Engineer: What surface does the nanobody cover on this target, a STAS domain-containing protein from Kineosporia?

The target sequence is: MSRDHQTSEPENDAPGDVVVLAQDDHTLVILHGEIDVRVSDELEYAGRFSIDAGRRTVMDVRHVTMMDSVGVSFVVRLAAGLRSTGAELLLQGPSRRVAELITLVGAGDLARWLPEEAQVADVSAGQS

The starting nanobody is: QVQLVESGGGLVQAGGSLTLSCVASGRTSSIKTMGWFRQAPGKEREFVAAIILIFGITNYADSVKGRFTISRDDAKNTVYLQMNSLKPEETAVYYCAAKKRASSRVNEGLYEYWGQGTQVTVSS

Modelled complex:
């Protein structure tokens, strides 16, 4: 007879977050936390918003703590969809692990990392 | 379980101002977005404003931009809607709502917790 004393499981476990915003000259997509199937509907919404806007999209991955194949597939499909409309996907944030995952799946040519000096404001760093 | 309680509704003349408050209690650490919806007589409930708590990002319906301001006091688990330059067509029941996701989507079906509503009446 085991019981569940788990009130303190660390893992739970909110899903990650996906926020999409229109900015003056680009669409901003912010990914935060664990990006997996639990945020599929939010990813789909953000992707459609971005492609429908028809402008370059900046995706901020600085605060991603985990990304699985659902997340990587989203990045690849958004990049390809934007390119087909003449726009591009630009990645923001020093996340070598996200960069390595995107390269591993063969999508390194579809999206570029913004250099530090061109990065847009980090809205999650104490926006005022 | 989260409870939301609104206050601050009432009667005001056109052009006037009111501030609504929404106090959250219960398991509030799970809430990532709080916002306001309203339902005018004979109409569907519509989005008014929201704040994404972790980012401090605010979002407003086009009809209220520039006149309404959403803000928060994290120490009190309270969100405010300051409404200025009120118009008679803004007469409605105003509902506080909250959801467990940080999201700019405005669809009311995404909001899991709702207050009882507070009446705002704007007379001409």
């Amino acid at each position: 007879m085991s019981r569940d004393h788990q009130t303190s499981e660390p893992e739970n476990d909110a899903p990650g977050d996906v926020v999409v915003l229109a900015q003056d000259d680009h669409t901003l997509v912010i990914l935060h936390g664990e990006i997996d199937v639990r945020v599929s509907d939010e990813l789909e919404y953000a992707g459609r918003f971005s492609i429908d806007a028809g402008r370059r999209t900046v995706m901020d991955v600085r605060h991603v703590t985990m990304m699985d194949s659902v997340g990587v597939s989203f990045v690849v499909r958004l990049a390809a969809g934007l390119r087909s409309t003449g726009a591009e996907l630009l990645l923001q944030g020093p996340s070598r692990r996200v960069a390595e995952l995107i390269t591993l799946v063969g999508a390194g040519d579809l999206a570029r990392w913004l250099p530090e000096e061109a990065q847009v404001a980090d809205v999650s760093a104490g926006q005022s | 379980q989260v409870q939301l309680v609104e206050s601050g509704g009432g009667l005001v003349q056109a052009g006037g101002s009111l501030t609504l408050s929404c106090v959250a209690s219960g398991r509030t650490s799970s809430i990532k977005t709080m916002g306001w919806f309203r339902q005018a007589p004979g109409k569907e409930r519509e989005f008014v404003a929201a704040i994404i708590l972790i980012f401090g990002i605010t979002n407003y319906a086009d009809s209220v931009k520039g006149r309404f301001t959403i803000s928060r006091d994290d120490a009190k688990n309270t969100v405010y809607l300051q409404m200025n330059s009120l118009k008679p067509e803004e007469t409605a029941v105003y509902y506080c709502a909250a959801k467990k996701r940080a999201s700019s989507r405005v669809n009311e079906g995404l909001y899991e917790y709702w207050g009882q509503g507070t009446q705002v009446t704007v007379s001409s």

Analyst: It covers neighbouring strands and reaches toward an adjacent helix and the C-terminal tail. The target's V19, L21 and H32 meet CDR2, while D17, V20, E42 and Y45 meet CDR3. The binder's K32, in CDR1, forms a salt bridge with D17. Numbering runs sequentially along each chain, with no antibody scheme. Every structure and binding effect here is a model's prediction, not a laboratory finding.

Engineer: Each design edits the parent, the best design so far. What does I57->P do in CDR2?

Analyst: I57 rests against the target's L21 and V123. With proline, the design is expected to be a weaker binder, and the model finds no reliable placement for it. Proline has less reach and constrains the backbone, either of which could disturb this hydrophobic contact.

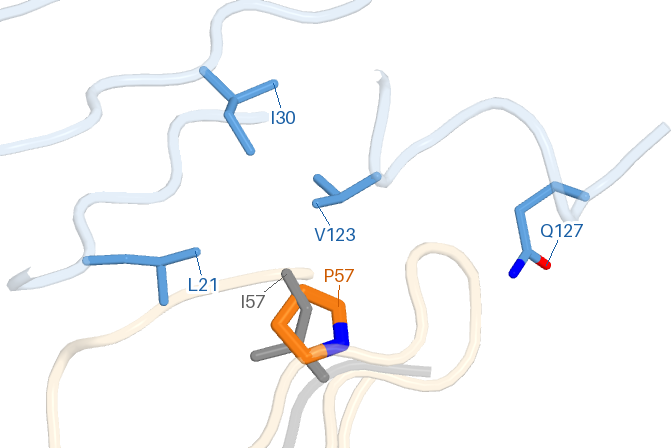
I57->P near the target's L21, I30, V123 and Q127, with the old side chain gray, the new one orange and target residues blue. Dashes in these pictures mark polar contacts in a single prediction; some don't hold up in repeat predictions, and the text doesn't count them.

Engineer: And F55->I, in the same loop?

Analyst: F55 lies against the target's V19 and H32. The isoleucine design is less likely to bind, by the model, and its position on the target is uncertain. Isoleucine is also hydrophobic, so the ring's breadth and flatness may be what matters.

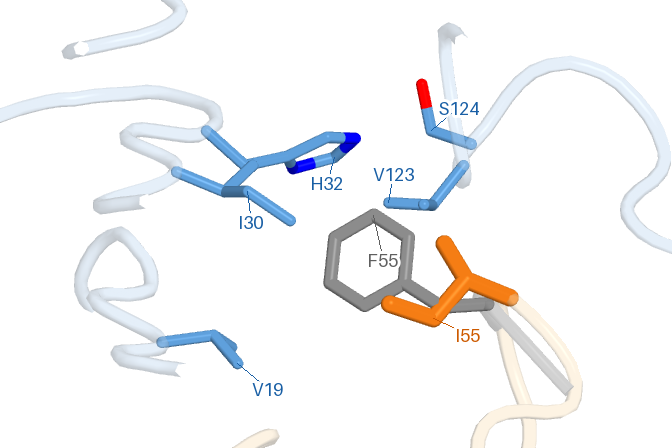
F55->I laid onto the parent's pose, near the target's V19, I30 and H32.

Engineer: How does A102->Y fare in CDR3?

Analyst: A102 touches the target's D17 and hydrogen-bonds to it through the binder's backbone. A weaker binder is expected, with no dependable pose. A bulky ring may not fit where the loop comes so close to the target.

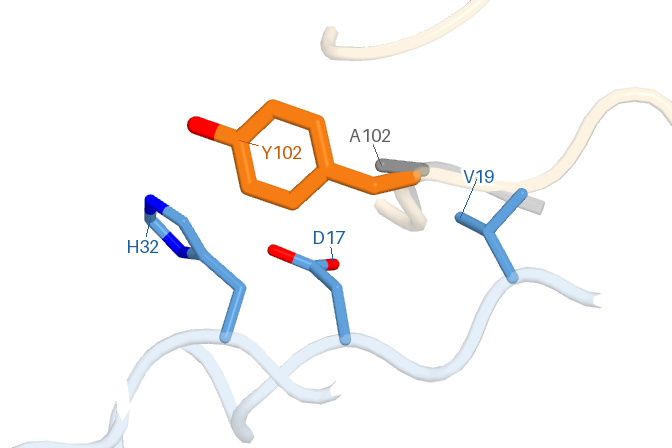
A102->Y laid onto the parent's pose, beside the target's D17, V19 and H32.

Engineer: What about a small side chain there, A102->S?

Analyst: This adds only a hydroxyl to the alanine sitting against the target's D17. Binding becomes less likely, by the model, and no convincing complex emerges. Bulk alone can hardly explain that; perhaps the hydroxyl gives up water without finding a good partner.

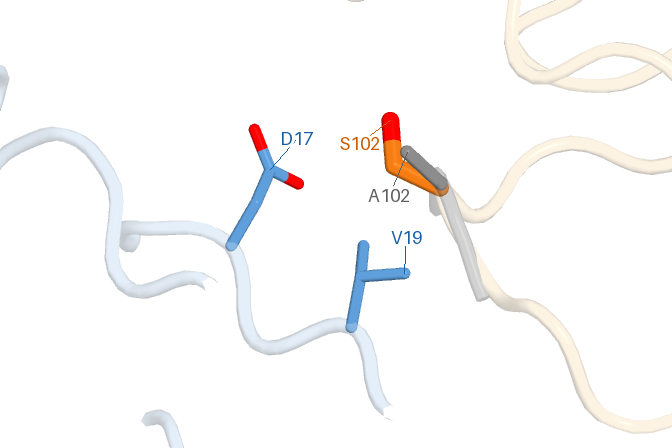
A102->S beside the target's D17 and V19.

Engineer: What happens with F55->T?

Analyst: The ring covering the target's V19 and H32 becomes a short, branched, polar side chain. The design is expected to bind more weakly, and the model cannot place it with confidence. Threonine probably covers too little of that patch.

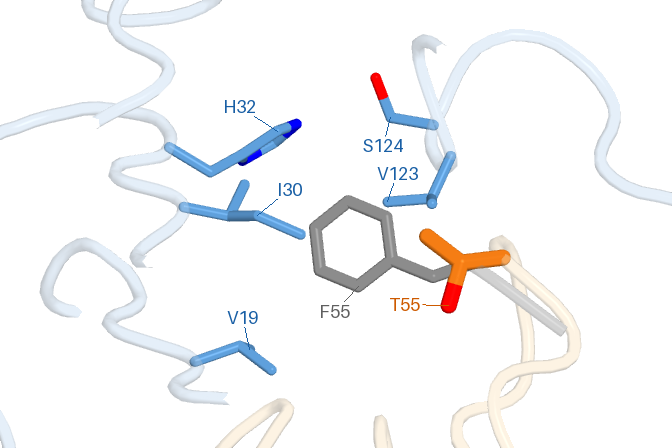
F55->T laid onto the parent's pose, near the target's V19, I30 and H32.

Engineer: And F55->S?

Analyst: Serine replaces the same ring over the target's V19 and H32. By the model, this design is less likely to bind, and its pose is unresolved. As with isoleucine and threonine, the loss of a broad packing surface is a plausible cause.

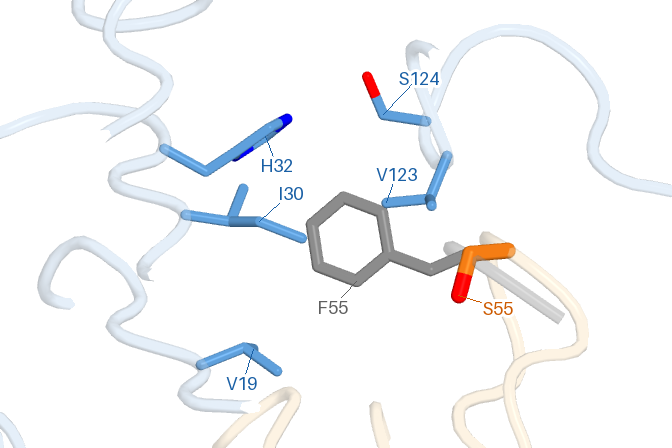
F55->S laid onto the parent's pose, near the target's V19, I30 and H32.

Engineer: What does a charge do, as in I57->D?

Analyst: I57 has nonpolar partners in the target's L21 and V123. Aspartate is expected to make a weaker binder, with no trustworthy arrangement of the two chains. A carboxylate is costly to bury against hydrocarbons, and both it and proline may simply fail to replace isoleucine's packing.

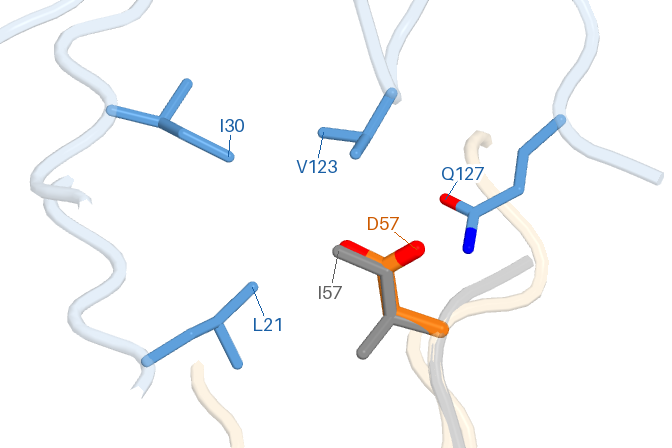
I57->D laid onto the parent's pose, near the target's L21, I30 and V123.

Engineer: How about A102->L?

Analyst: Leucine keeps the position nonpolar but enlarges the residue next to the target's D17. The model rates binding as less likely and settles on no clear pose. Taken with tyrosine and serine, this suggests a spot suited to something both small and nonpolar.

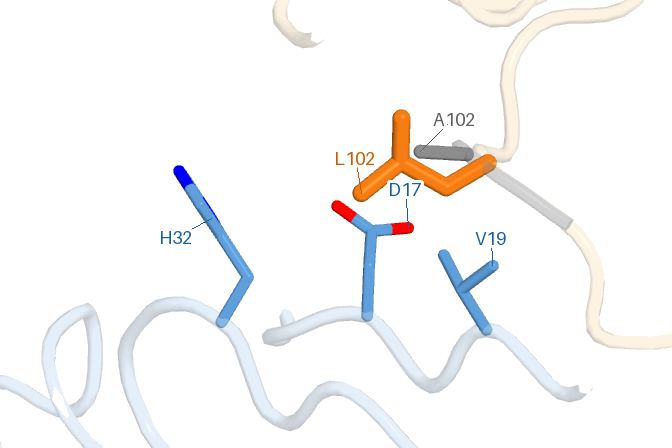
A102->L beside the target's D17, V19 and H32.

Engineer: What comes of R101->Y, the neighbouring CDR3 position?

Analyst: R101 hydrogen-bonds to the backbone of the target's R38. With tyrosine, the design is expected to be a much stronger binder, and it becomes the parent. Y101 packs against E42 and Y45 on the target's helix, and the nanobody shifts. The binder's A102 leaves D17, packs against V19 and forms a backbone-to-backbone hydrogen bond with V20. The binder's I54 now touches D17, while K32 loses its salt bridge. The ring probably seats CDR3 against the helix in a way that lets the loop pair with the strand.

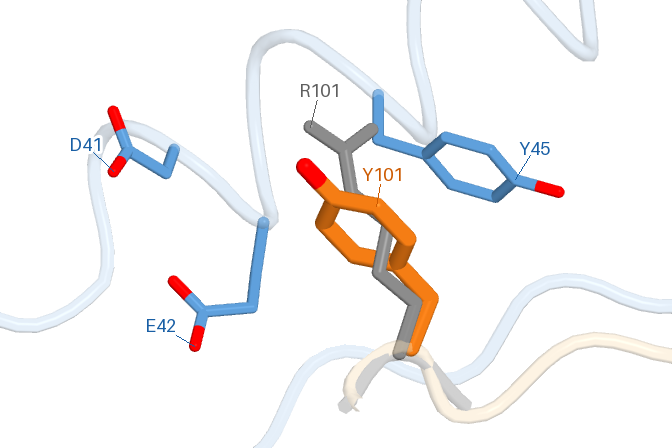
R101->Y with the old binder laid onto the new pose, beside the target's D41, E42 and Y45.

Engineer: What about Y101->F, which removes the hydroxyl?

Analyst: Y101 leans on the target's E42 and Y45. The phenylalanine design is about as likely to bind, by the model, so the parent keeps tyrosine. F101 retains those partners and adds the target's D41, and the binder's K32 regains its salt bridge with D17. The ring therefore seems to do the work, with little need for the hydroxyl.

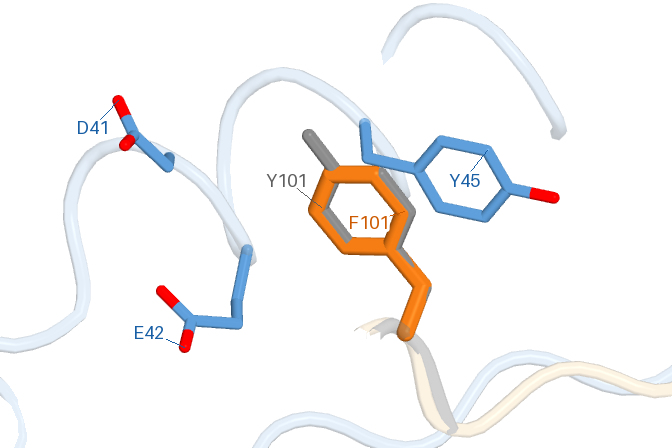
Y101->F beside the target's D41, E42 and Y45.

Engineer: How does F55->R play out in this parent?

Analyst: F55 now touches the target's V19 and H32, plus S124 and Q127 in the tail. The expectation is a weaker binder. The pose moves, and R55 packs against the target's I30 in place of those partners. Arginine is large, but its flexible, charged side chain apparently cannot stand in for a nonpolar ring.

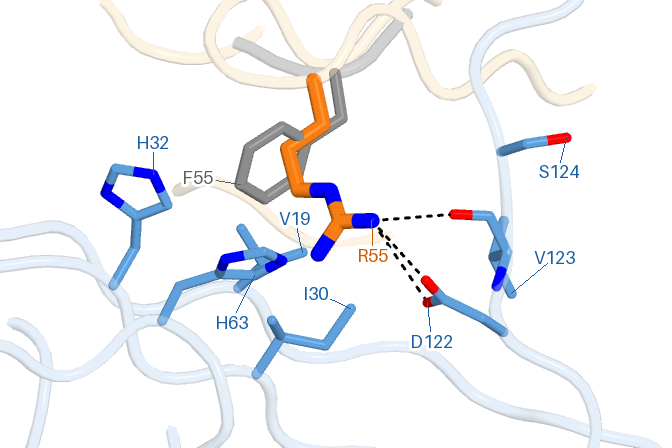
F55->R among the target's V19, I30, H32, H63 and S124.

Engineer: What does S104->N do in CDR3?

Analyst: S104 runs along the target's strand, pairing backbones with V20, touching L21 and hydrogen-bonding to the backbone of A22. Asparagine makes binding more likely, by the model, and is carried forward. N104 keeps the L21 contact and the A22 hydrogen bond, and also packs against A22, though the V20 pairing no longer appears. A slightly longer polar side chain may fit this stretch more snugly.

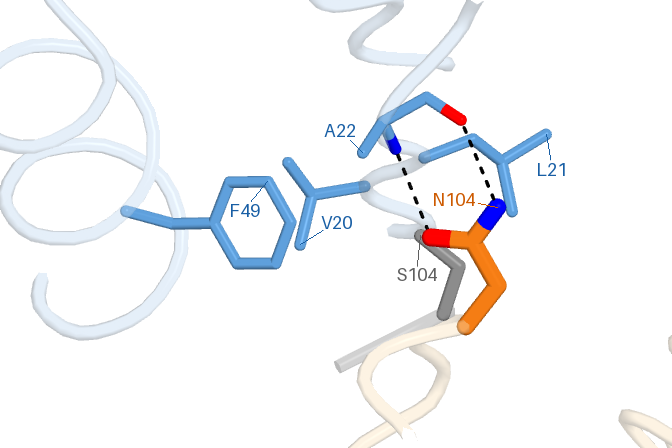
S104->N beside the target's V20, L21, A22 and F49.

Engineer: And N104->F?

Analyst: N104 lies against the target's L21 and A22, with a hydrogen bond to the A22 backbone. This design is expected to be a far weaker binder, and the model offers no credible pose. Phenylalanine has no side-chain group for such a bond, and its bulk may push CDR3 off the strand.

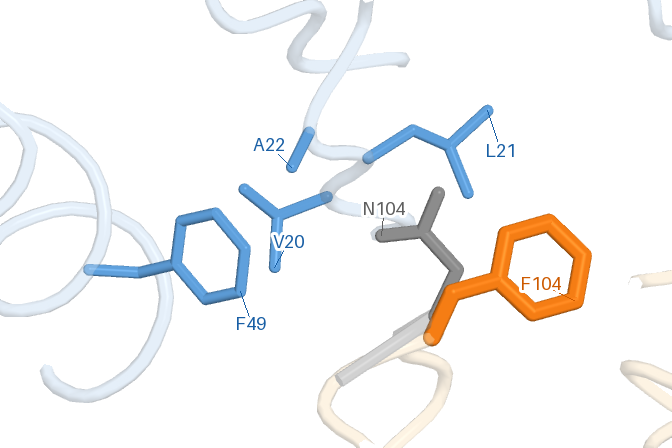
N104->F laid onto the parent's pose, beside the target's V20, L21, A22 and F49.

Engineer: What is the effect of S103->T?

Analyst: S103 sits between the target's strand and helix, touching V20 and Y45 and hydrogen-bonding to Y45. A stronger binder is expected, and this design becomes the parent. T103 still packs against both, but its hydrogen bond goes to the V20 backbone. The binder's K32 also recovers its salt bridge with D17. The added methyl plausibly fills space and steadies the residue against the strand.

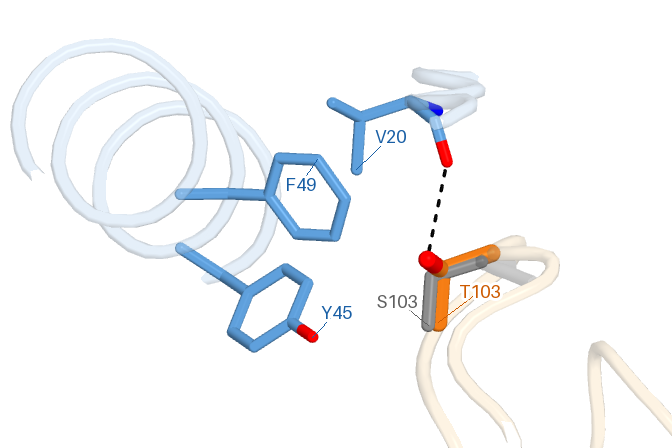
S103->T beside the target's V20, Y45 and F49.

Engineer: What about T103->G?

Analyst: T103 bridges the target's V20 and Y45 and bonds to the V20 backbone. With glycine, the design is less likely to bind, by the model, so threonine stays. G103 only grazes V20. The binder's N104 picks up backbone pairing with V20 and packing against A22, but these evidently fall short of compensating. The missing side chain probably leaves a gap and a floppier loop.

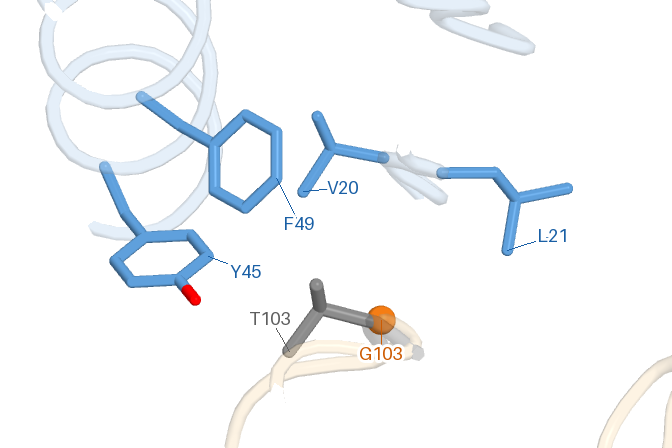
T103->G beside the target's V20, L21, Y45 and F49.

Engineer: How does V106->D turn out, further along CDR3?

Analyst: V106 has no consistent partner on the target. The design is expected to bind about as strongly as the parent, which keeps valine. D106 makes no lasting contact either, so the charge probably stays in solvent.

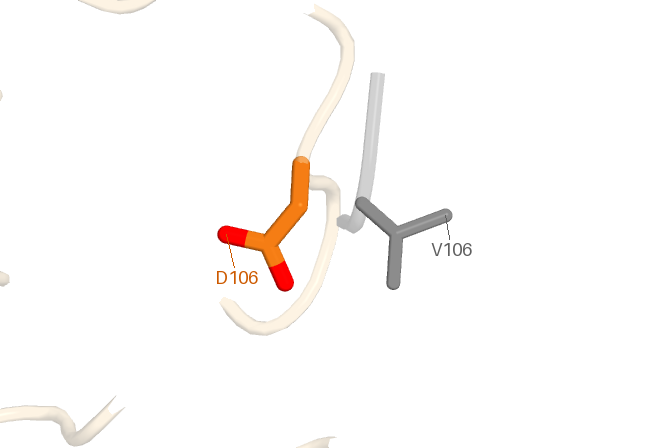
V106->D, with no target residue close enough to be drawn.

Engineer: And L53->F in CDR2?

Analyst: L53 makes no regular contact with the target. The likelihood of binding is essentially unchanged, by the model, and leucine stays. F53 also fails to engage the target, which suggests that a ring helps only where it has a surface to lie on.

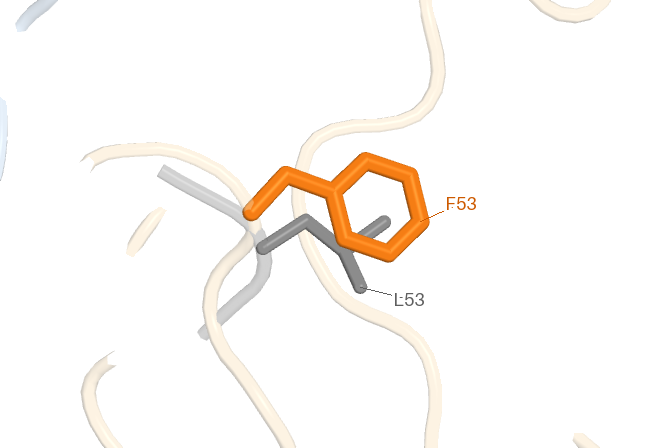
L53->F, with no target residue near enough to be shown.

Engineer: Which design comes out best overall?

Analyst: The one carrying R101->Y, S103->T and S104->N. It is expected to be a much stronger binder than the starting nanobody, and the model is confident in its interface.

Its sequence is: QVQLVESGGGLVQAGGSLTLSCVASGRTSSIKTMGWFRQAPGKEREFVAAIILIFGITNYADSVKGRFTISRDDAKNTVYLQMNSLKPEETAVYYCAAKKYATNRVNEGLYEYWGQGTQVTVSS

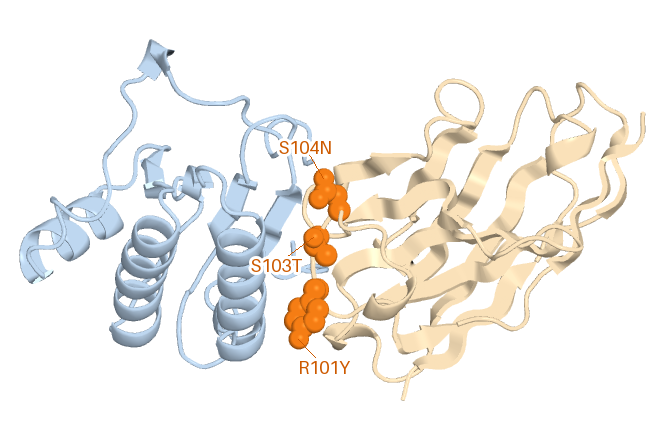
The whole final complex, with the target pale blue, the binder pale orange and the side chains that differ from the start as orange spheres.

Engineer: So what does this target want from a binder?

Analyst: The predictions favor a CDR3 that follows the target's strand from V19 to A22 while packing against the helix. Binder position 101 wants an aromatic ring, tyrosine or phenylalanine, against E42 and Y45. Alanine at 102 lies against V19 and pairs with the V20 backbone. Threonine at 103 bridges V20 and Y45, and asparagine at 104 bonds to the A22 backbone.

In CDR2, they favor phenylalanine at 55, which ends up among the target's V19, I30, H32, H63, S124 and Q127. Other binder residues complete the interface, though no edit tests them: K32 pairs with D17, I54 touches D17 and H32, R105 rests on F49, and L110 on Y45.

The predictions argue against an aliphatic, small polar or positively charged replacement at 55, glycine at 103 and a bulky ring at 104. They also disfavor larger or polar residues at 102, and proline or aspartate at 57, although that evidence comes only from the starting pose and I57 is not among the final contacts. Positions 53 and 106 tolerate the edits tried, with no predicted gain.